The target is the antitoxin SocA-like Panacea domain-containing protein from Fusobacterium.

Target sequence: MEKIVDIAKYLSKKYFSEKGELIDEMKLHKITFFIQKESFSRYGEPMFEEDFEGWKLGPVCRAIRKDFEKIQKFKDKVFLEKENIEIVDFIFEKYKDMNSYELSHLTHLEYSWIKSRIGIENGENGNVIISKEDIFLDAKELNS

Starting minibinder sequence: SAKREARREALEKVRQQAEAIANGERSAAPWGQGYRRDENGRIHPDTDAQVRRDYRELAEKLDRALARL

Here is the predicted structure of the unmutated complex.
């Protein structure tokens, strides 16, 4: 089981190495969401324990928000398991060139996010947890 | 079981919302609005037709999932 902040640090360094610029926070939230979905798709298990919340512009992880400045400093060496790196790299390659609005739209089409928004007024940020069970459903039942 | 029934109910609620957006019966704004990049790199909101197509596809995926339960 990885820590989402370690995955985010890995992504941020990889993005900087490839693009010469710092990855934006919205992109980190959405790419890590799709990493969790991919882990469920391949192994039926989450890669990390931290939950996402269903915010207006897509899934948000509070641990990433809290540590975002630290994530971008590249001061720590990060170790991820080999099988997990394969998933992380696959998802990074898939989404690295998509802008944050395009990524936000893709997450708004996910059942797990939409369910977390039921009963929330348009334009209002919610704080409902996106359950791992719902992300698993997205990955297994709806990914065809 | 009660858990399976709750899952079916939640899937049906999301399917109904997606279908209503796809049919133009409910607004997708603001959270259902998509965006596209044009040839000059500028970002524009998706057309109503494109938004409806996306939600019709989602409704169809949910229909298939419900049929398997």

All structures and binding changes described here are computer predictions, not laboratory measurements.

## Mutant 1: position 61

Q: In the starting design, our first incumbent, K61 on helix 2 just grazes target L142. What comes of swapping K to M at position 61?

A: The mutant ranks worse, and no reliable pose emerges. So faint a contact hardly explains this, though the site may prefer a polar side chain.

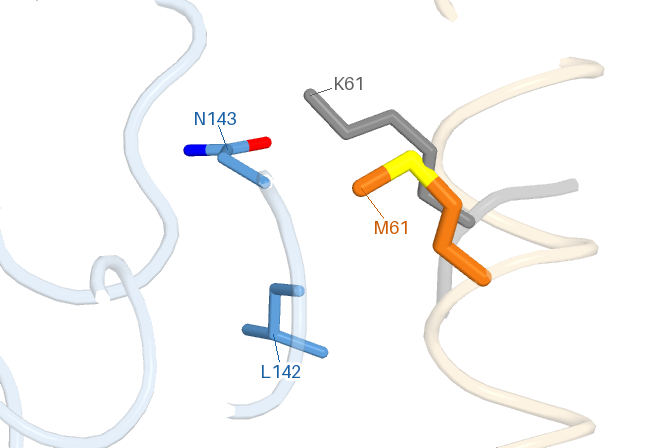
K to M at position 61, with the old side chain in gray, the new one in orange, and target L142 and N143 in blue. In every panel, a dashed line is a polar contact in that particular model; the description keeps to bonds found in a majority of the models.

## Mutant 2: position 55

Q: Binder Y55, on helix 2, rests against target L109. How does Y to V at position 55 fare?

A: It ranks far worse, and the binder cannot be placed with confidence. Valine is hydrophobic, but probably too short to fill the space the ring occupies.

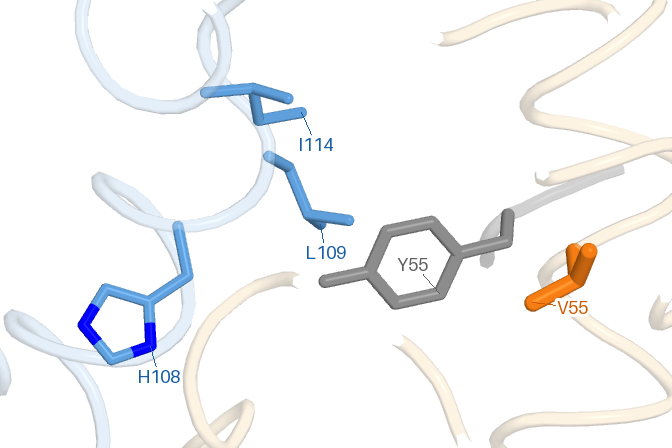
Y to V at position 55, overlaid on the earlier pose, with target H108, L109 and I114.

## Mutant 3: position 10

Q: On binder helix 1, A10 lies against target K115. What does A to E at position 10 do?

A: The ranking hardly moves, so the incumbent stays. Glutamate keeps the packing and forms a salt bridge with K115, but also comes near the target's negatively charged D134. Attraction and repulsion may cancel.

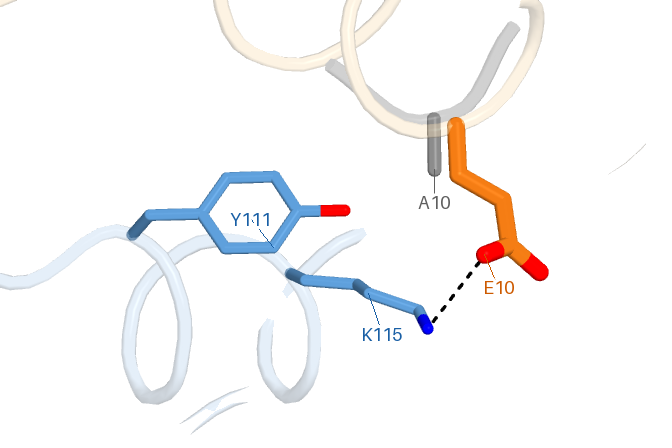
A to E at position 10, beside target Y111 and K115.

## Mutant 4: positions 61 and 62

Q: Binder K61 brushes target L142, while its neighbor L62 sits against target Y111 and L142. What follows from K to L at position 61 with L to H at position 62?

A: The pair ranks worse, with no dependable pose. Polar histidine may suit that hydrophobic patch poorly, but either swap could be responsible.

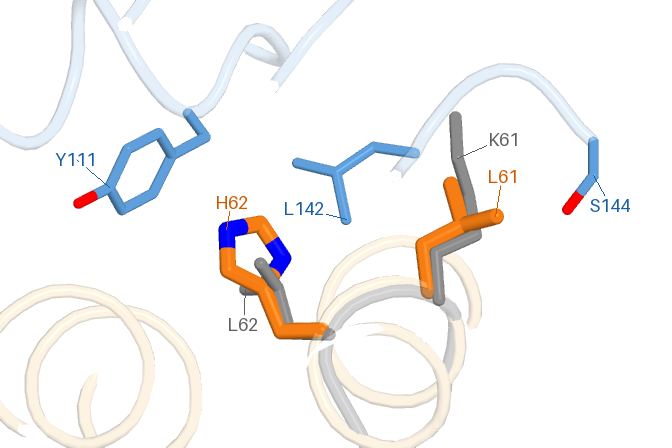
K to L at position 61 and L to H at position 62, overlaid on the earlier pose, with target Y111, L142 and S144.

## Mutant 5: position 14

Q: V14, on binder helix 1, nestles among target Y111, I114 and K115. Where does V to F at position 14 rank?

A: It ranks worse than the incumbent, and its placement is uncertain. A phenyl ring is probably too bulky for a niche that fits valine.

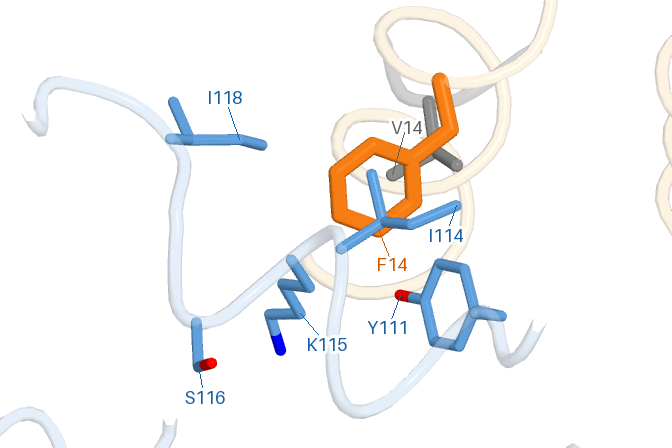
V to F at position 14, overlaid on the earlier pose, with target Y111, I114 and K115.

## Mutant 6: position 31

Q: W31, in a binder loop, leans on target W113 and I114, and its backbone hydrogen-bonds to target H108. What about W to F at position 31?

A: This ranks about level and is not kept. Phenylalanine preserves those contacts and adds target R117, while binder D54 loses its hydrogen bond to target H105. A smaller nonpolar ring seems adequate here.

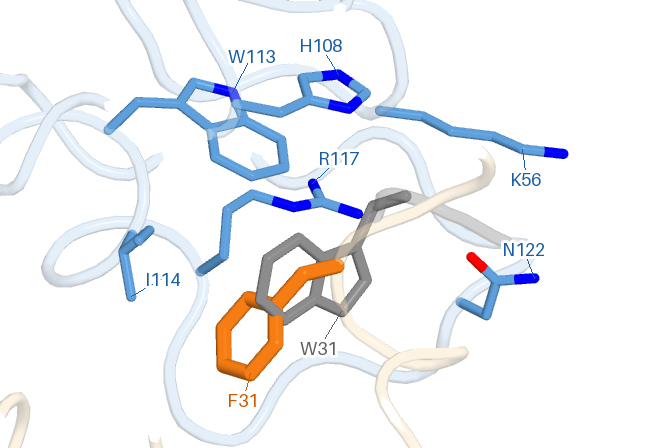
W to F at position 31, among target H108, W113, I114 and R117.

## Mutant 7: positions 54 and 55

Q: On helix 2, binder D54 hydrogen-bonds to target H105, and both D54 and Y55 touch target L109. What happens with D to Y at position 54 and Y to E at position 55?

A: The mutant ranks far worse and has no trustworthy pose. An acid and a ring are still present, so their exact placement probably matters, though the two swaps cannot be judged separately.

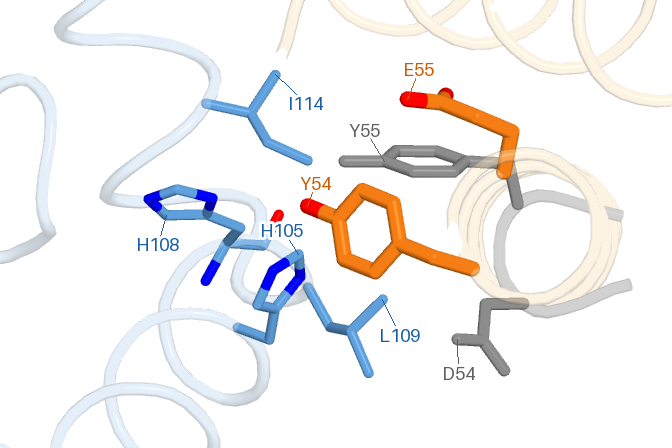
D to Y at position 54 and Y to E at position 55, near target H105, H108 and L109.

## Mutant 8: position 7

Q: R7, on binder helix 1, makes only glancing contact with target Y111. How does R to M at position 7 compare?

A: It ranks worse, leaving the pose unresolved. That light contact explains little, but losing a positive charge near target E133 may be the cost.

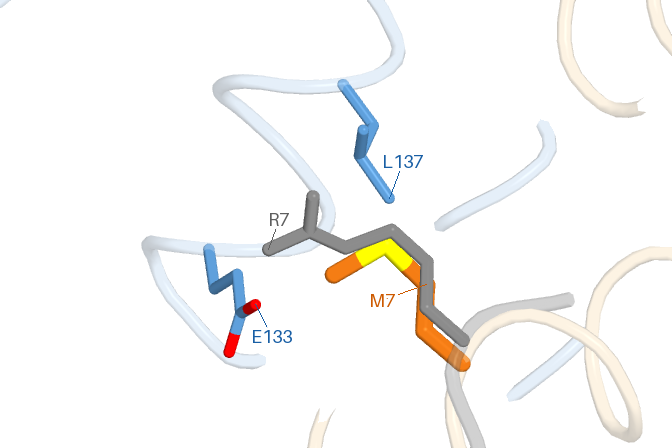
R to M at position 7, with target E133 and L137.

## Mutant 9: positions 10 and 62

Q: Binder A10 meets target K115, and binder L62 meets target Y111 and L142. What results from A to M at position 10 plus L to V at position 62?

A: Together they rank far worse, without a reliable pose. Valine may fall short of leucine's partners, or methionine may fit poorly by K115; neither swap is tested alone.

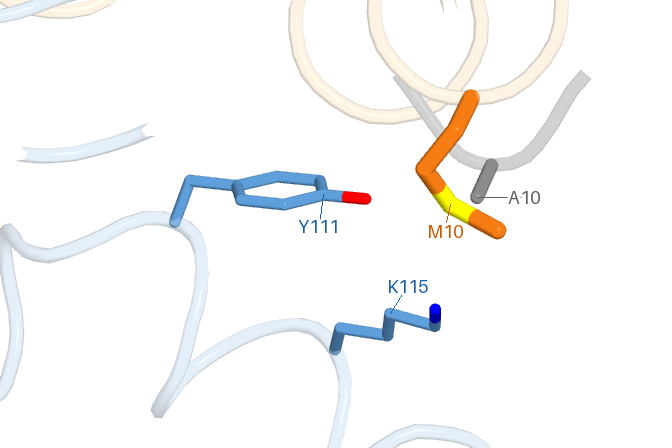
A to M at position 10, near target Y111 and K115.

## Mutant 10: position 10

Q: Binder A10 offers target K115 just a methyl group. What is the effect of A to V at position 10?

A: This mutant ranks far worse, and no convincing complex is predicted. Since the longer glutamate is tolerated, size alone is an unlikely cause. Valine branches right next to the backbone, which may crowd the interface or strain the helix.

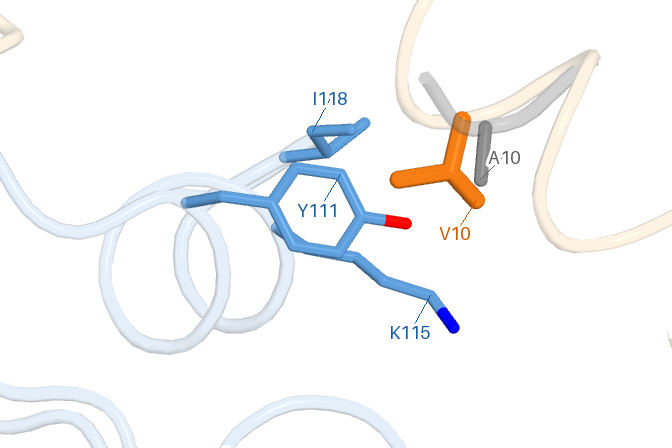
A to V at position 10, overlaid on the earlier pose, with target Y111, K115 and I118.

## Mutant 11: position 34

Q: G34, in a binder loop, only skims target H105. How does G to N at position 34 turn out?

A: It ranks far better and becomes the incumbent. Asparagine lies against H105 and hydrogen-bonds to it, so giving this position a side chain plausibly helps. Nearby, the backbone of binder P30 gains a hydrogen bond to target N122. Binder W31 trades its hydrogen bond to target H108 for packing and leaves target I114.

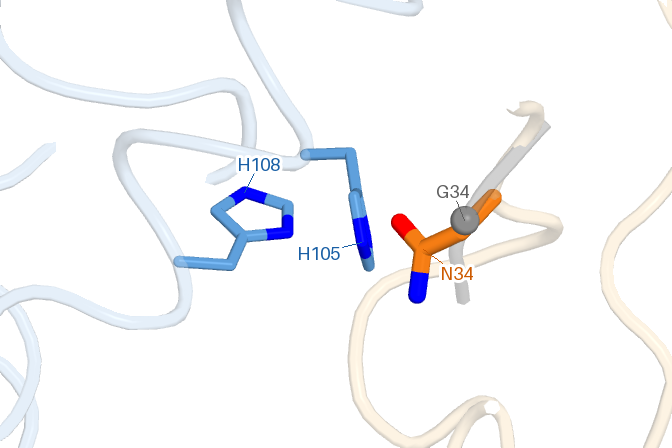
G to N at position 34, beside target H105 and H108.

## Mutant 12: position 36

Q: R36, on binder strand 1, lightly touches target E102 and H105. What does R to G at position 36 bring?

A: The mutant ranks better, and the swap is carried forward. Glycine makes no lasting target contact, but binder W31 now reaches target I114 and R117, and binder Q33 hydrogen-bonds to target H108. Meanwhile binder N34 loses its hold on H105, and binder R37 its hydrogen bond to the backbone of target D97. The benefit looks indirect, perhaps from letting the adjacent loop resettle.

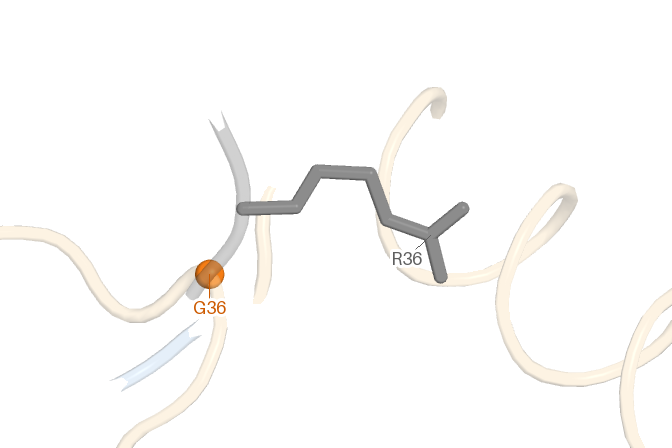
R to G at position 36, with the old binder overlaid on the new pose and no target residue near enough to draw.

## Mutant 13: positions 51 and 55

Q: On the incumbent's helix 2, V51 contacts target H105, while Y55 covers target L109 and hydrogen-bonds to the backbone of target H108. What about V to S at position 51 with Y to R at position 55?

A: The combination ranks far worse, and the pose shifts. Serine scarcely reaches H105, and arginine keeps L109 but not the hydrogen bond. Binder H44 picks up target Y101, but binder W31 loses target W113 and R117, and binder Q33 its bond to H108. Either swap could be loosening the fit.

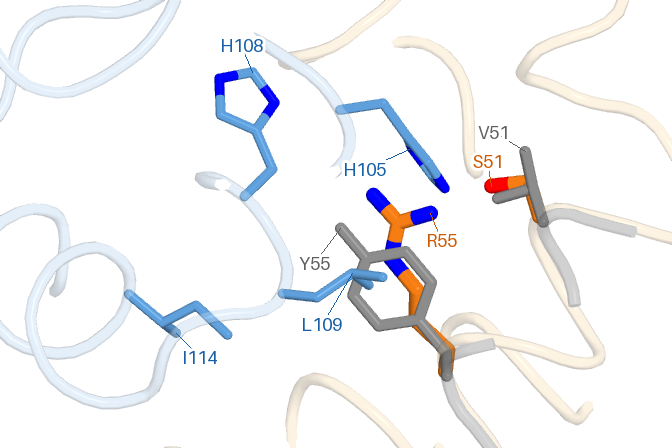
V to S at position 51 and Y to R at position 55, with target H105, H108 and L109.

## Mutant 14: positions 14 and 61

Q: Binder V14 sits among target Y111, I114 and K115, and binder K61 now rests on target L142. How do V to M at position 14 and K to T at position 61 fare together?

A: They rank far worse, with no credible pose. Methionine may overfill the niche, as suspected for phenylalanine, but this pair alone cannot establish that.

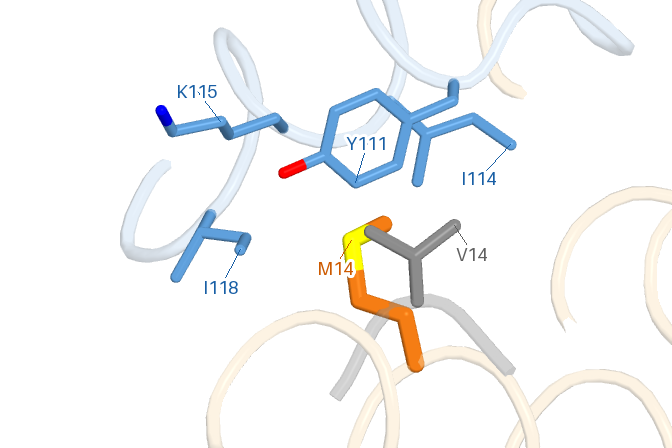
V to M at position 14, overlaid on the earlier pose, with target Y111, I114 and K115.

## Mutant 15: position 11

Q: L11, on binder helix 1, presses against target Y111 and L137. What follows from L to D at position 11?

A: The result ranks far worse and cannot be positioned reliably. Aspartate likely gives up hydrophobic packing and puts a charge where shedding water is costly.

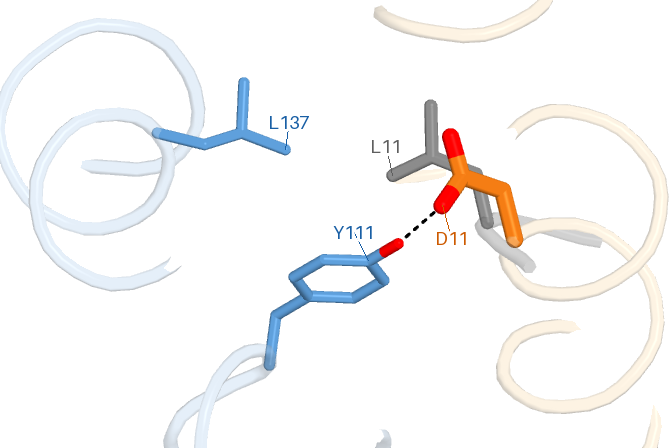
L to D at position 11, beside target Y111 and L137.

## Mutant 16: positions 34 and 46

Q: In the incumbent's loops, N34 just brushes target Y101, and D46 has no consistent target partner. What comes of N to P at position 34 and D to L at position 46?

A: The pair ranks better and takes over as incumbent. Both new side chains lie against target H105, suggesting that its ring welcomes nonpolar cover, though neither earns the credit alone. Binder R37 regains its bond to the backbone of target D97 and contacts target E102. Binder W31 exchanges target I114 and R117 for N122, and binder Q33 loses its bond to target H108.

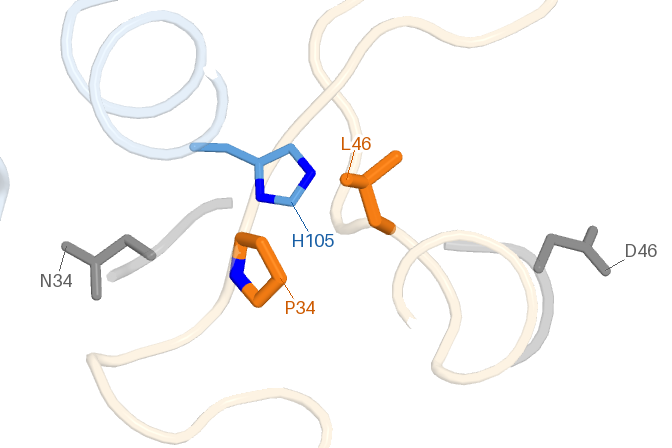
N to P at position 34 and D to L at position 46, by target H105, with the old binder overlaid on the new pose.

## Mutant 17: position 61

Q: Binder K61 still lies against target L142. What does K to T at position 61 do by itself?

A: It ranks about the same, and lysine stays. Threonine keeps the L142 contact. This points toward the methionine as the trouble in mutant 14, although the incumbent has since changed.

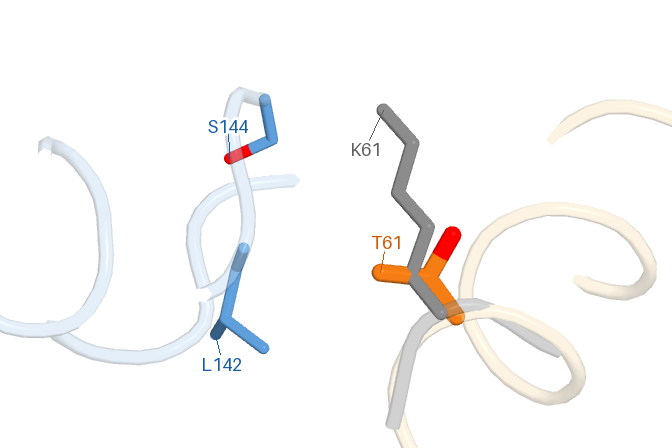
K to T at position 61, with target L142 and S144.

## Mutant 18: position 61

Q: At the same contact with target L142, how does K to Q at position 61 compare?

A: The ranking is essentially unchanged, so the incumbent holds. Glutamine also rests on L142, suggesting that a polar side chain serves here without needing a positive charge.

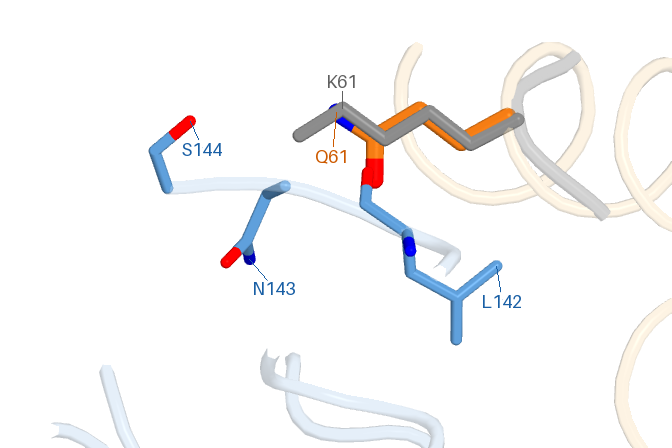
K to Q at position 61, near target L142, N143 and S144.

## Mutant 19: position 31

Q: Binder W31 now touches target K56, H108, W113 and N122. What happens with W to Y at position 31?

A: Tyrosine ranks worse and is not kept. It touches the same residues, so the contacts do not explain the drop. Since phenylalanine is tolerated in the starting design, the hydroxyl or the altered surroundings may matter.

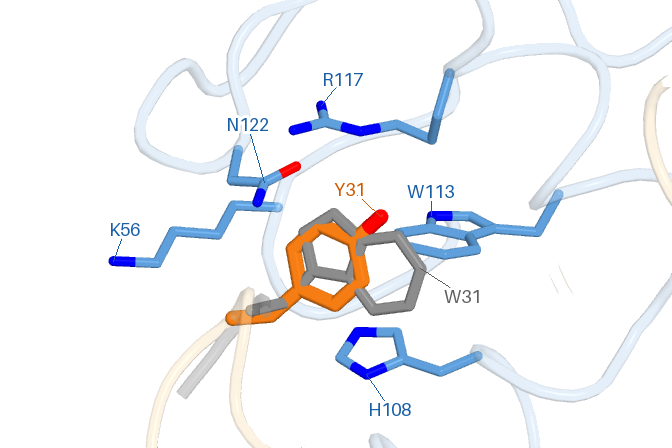
W to Y at position 31, among target K56, H108, W113 and N122.

## The overall best and what the target wants

Mutant 16 is the best design, ranking far better than the start, with a confidently predicted interface. It carries G to P at position 34, R to G at position 36 and D to L at position 46.

Final sequence: SAKREARREALEKVRQQAEAIANGERSAAPWGQPYGRDENGRIHPLTDAQVRRDYRELAEKLDRALARL

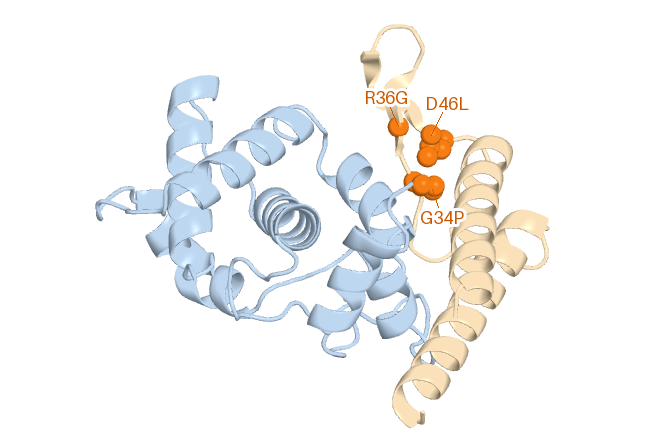
The final complex, with the target pale blue, the binder pale orange, and side chains that differ from the start as orange spheres.

The predictions favor closely fitted hydrophobic side chains around target Y111, supplied by binder L11, V14 and L62. Target L109 is covered by binder D54, Y55 and L58, with the aspartate hydrogen-bonding to target H105 and the tyrosine to the backbone of target H108. In the loops, they favor proline at 34 together with leucine at 46 against H105, and tryptophan, or possibly phenylalanine, at 31 against target W113. Glycine at 36 appears to help indirectly.

Binder arginines R7, R37 and R68 form modelled salt bridges with target E133, E102 and E141, respectively, though only R7 is probed by a swap. Binder position 61 accepts lysine, threonine or glutamine.

On the binder, the predictions argue against valine at 10, aspartate at 11, extra bulk at 14, tyrosine at 31, methionine at 7 or 61, and giving up the tyrosine at 55.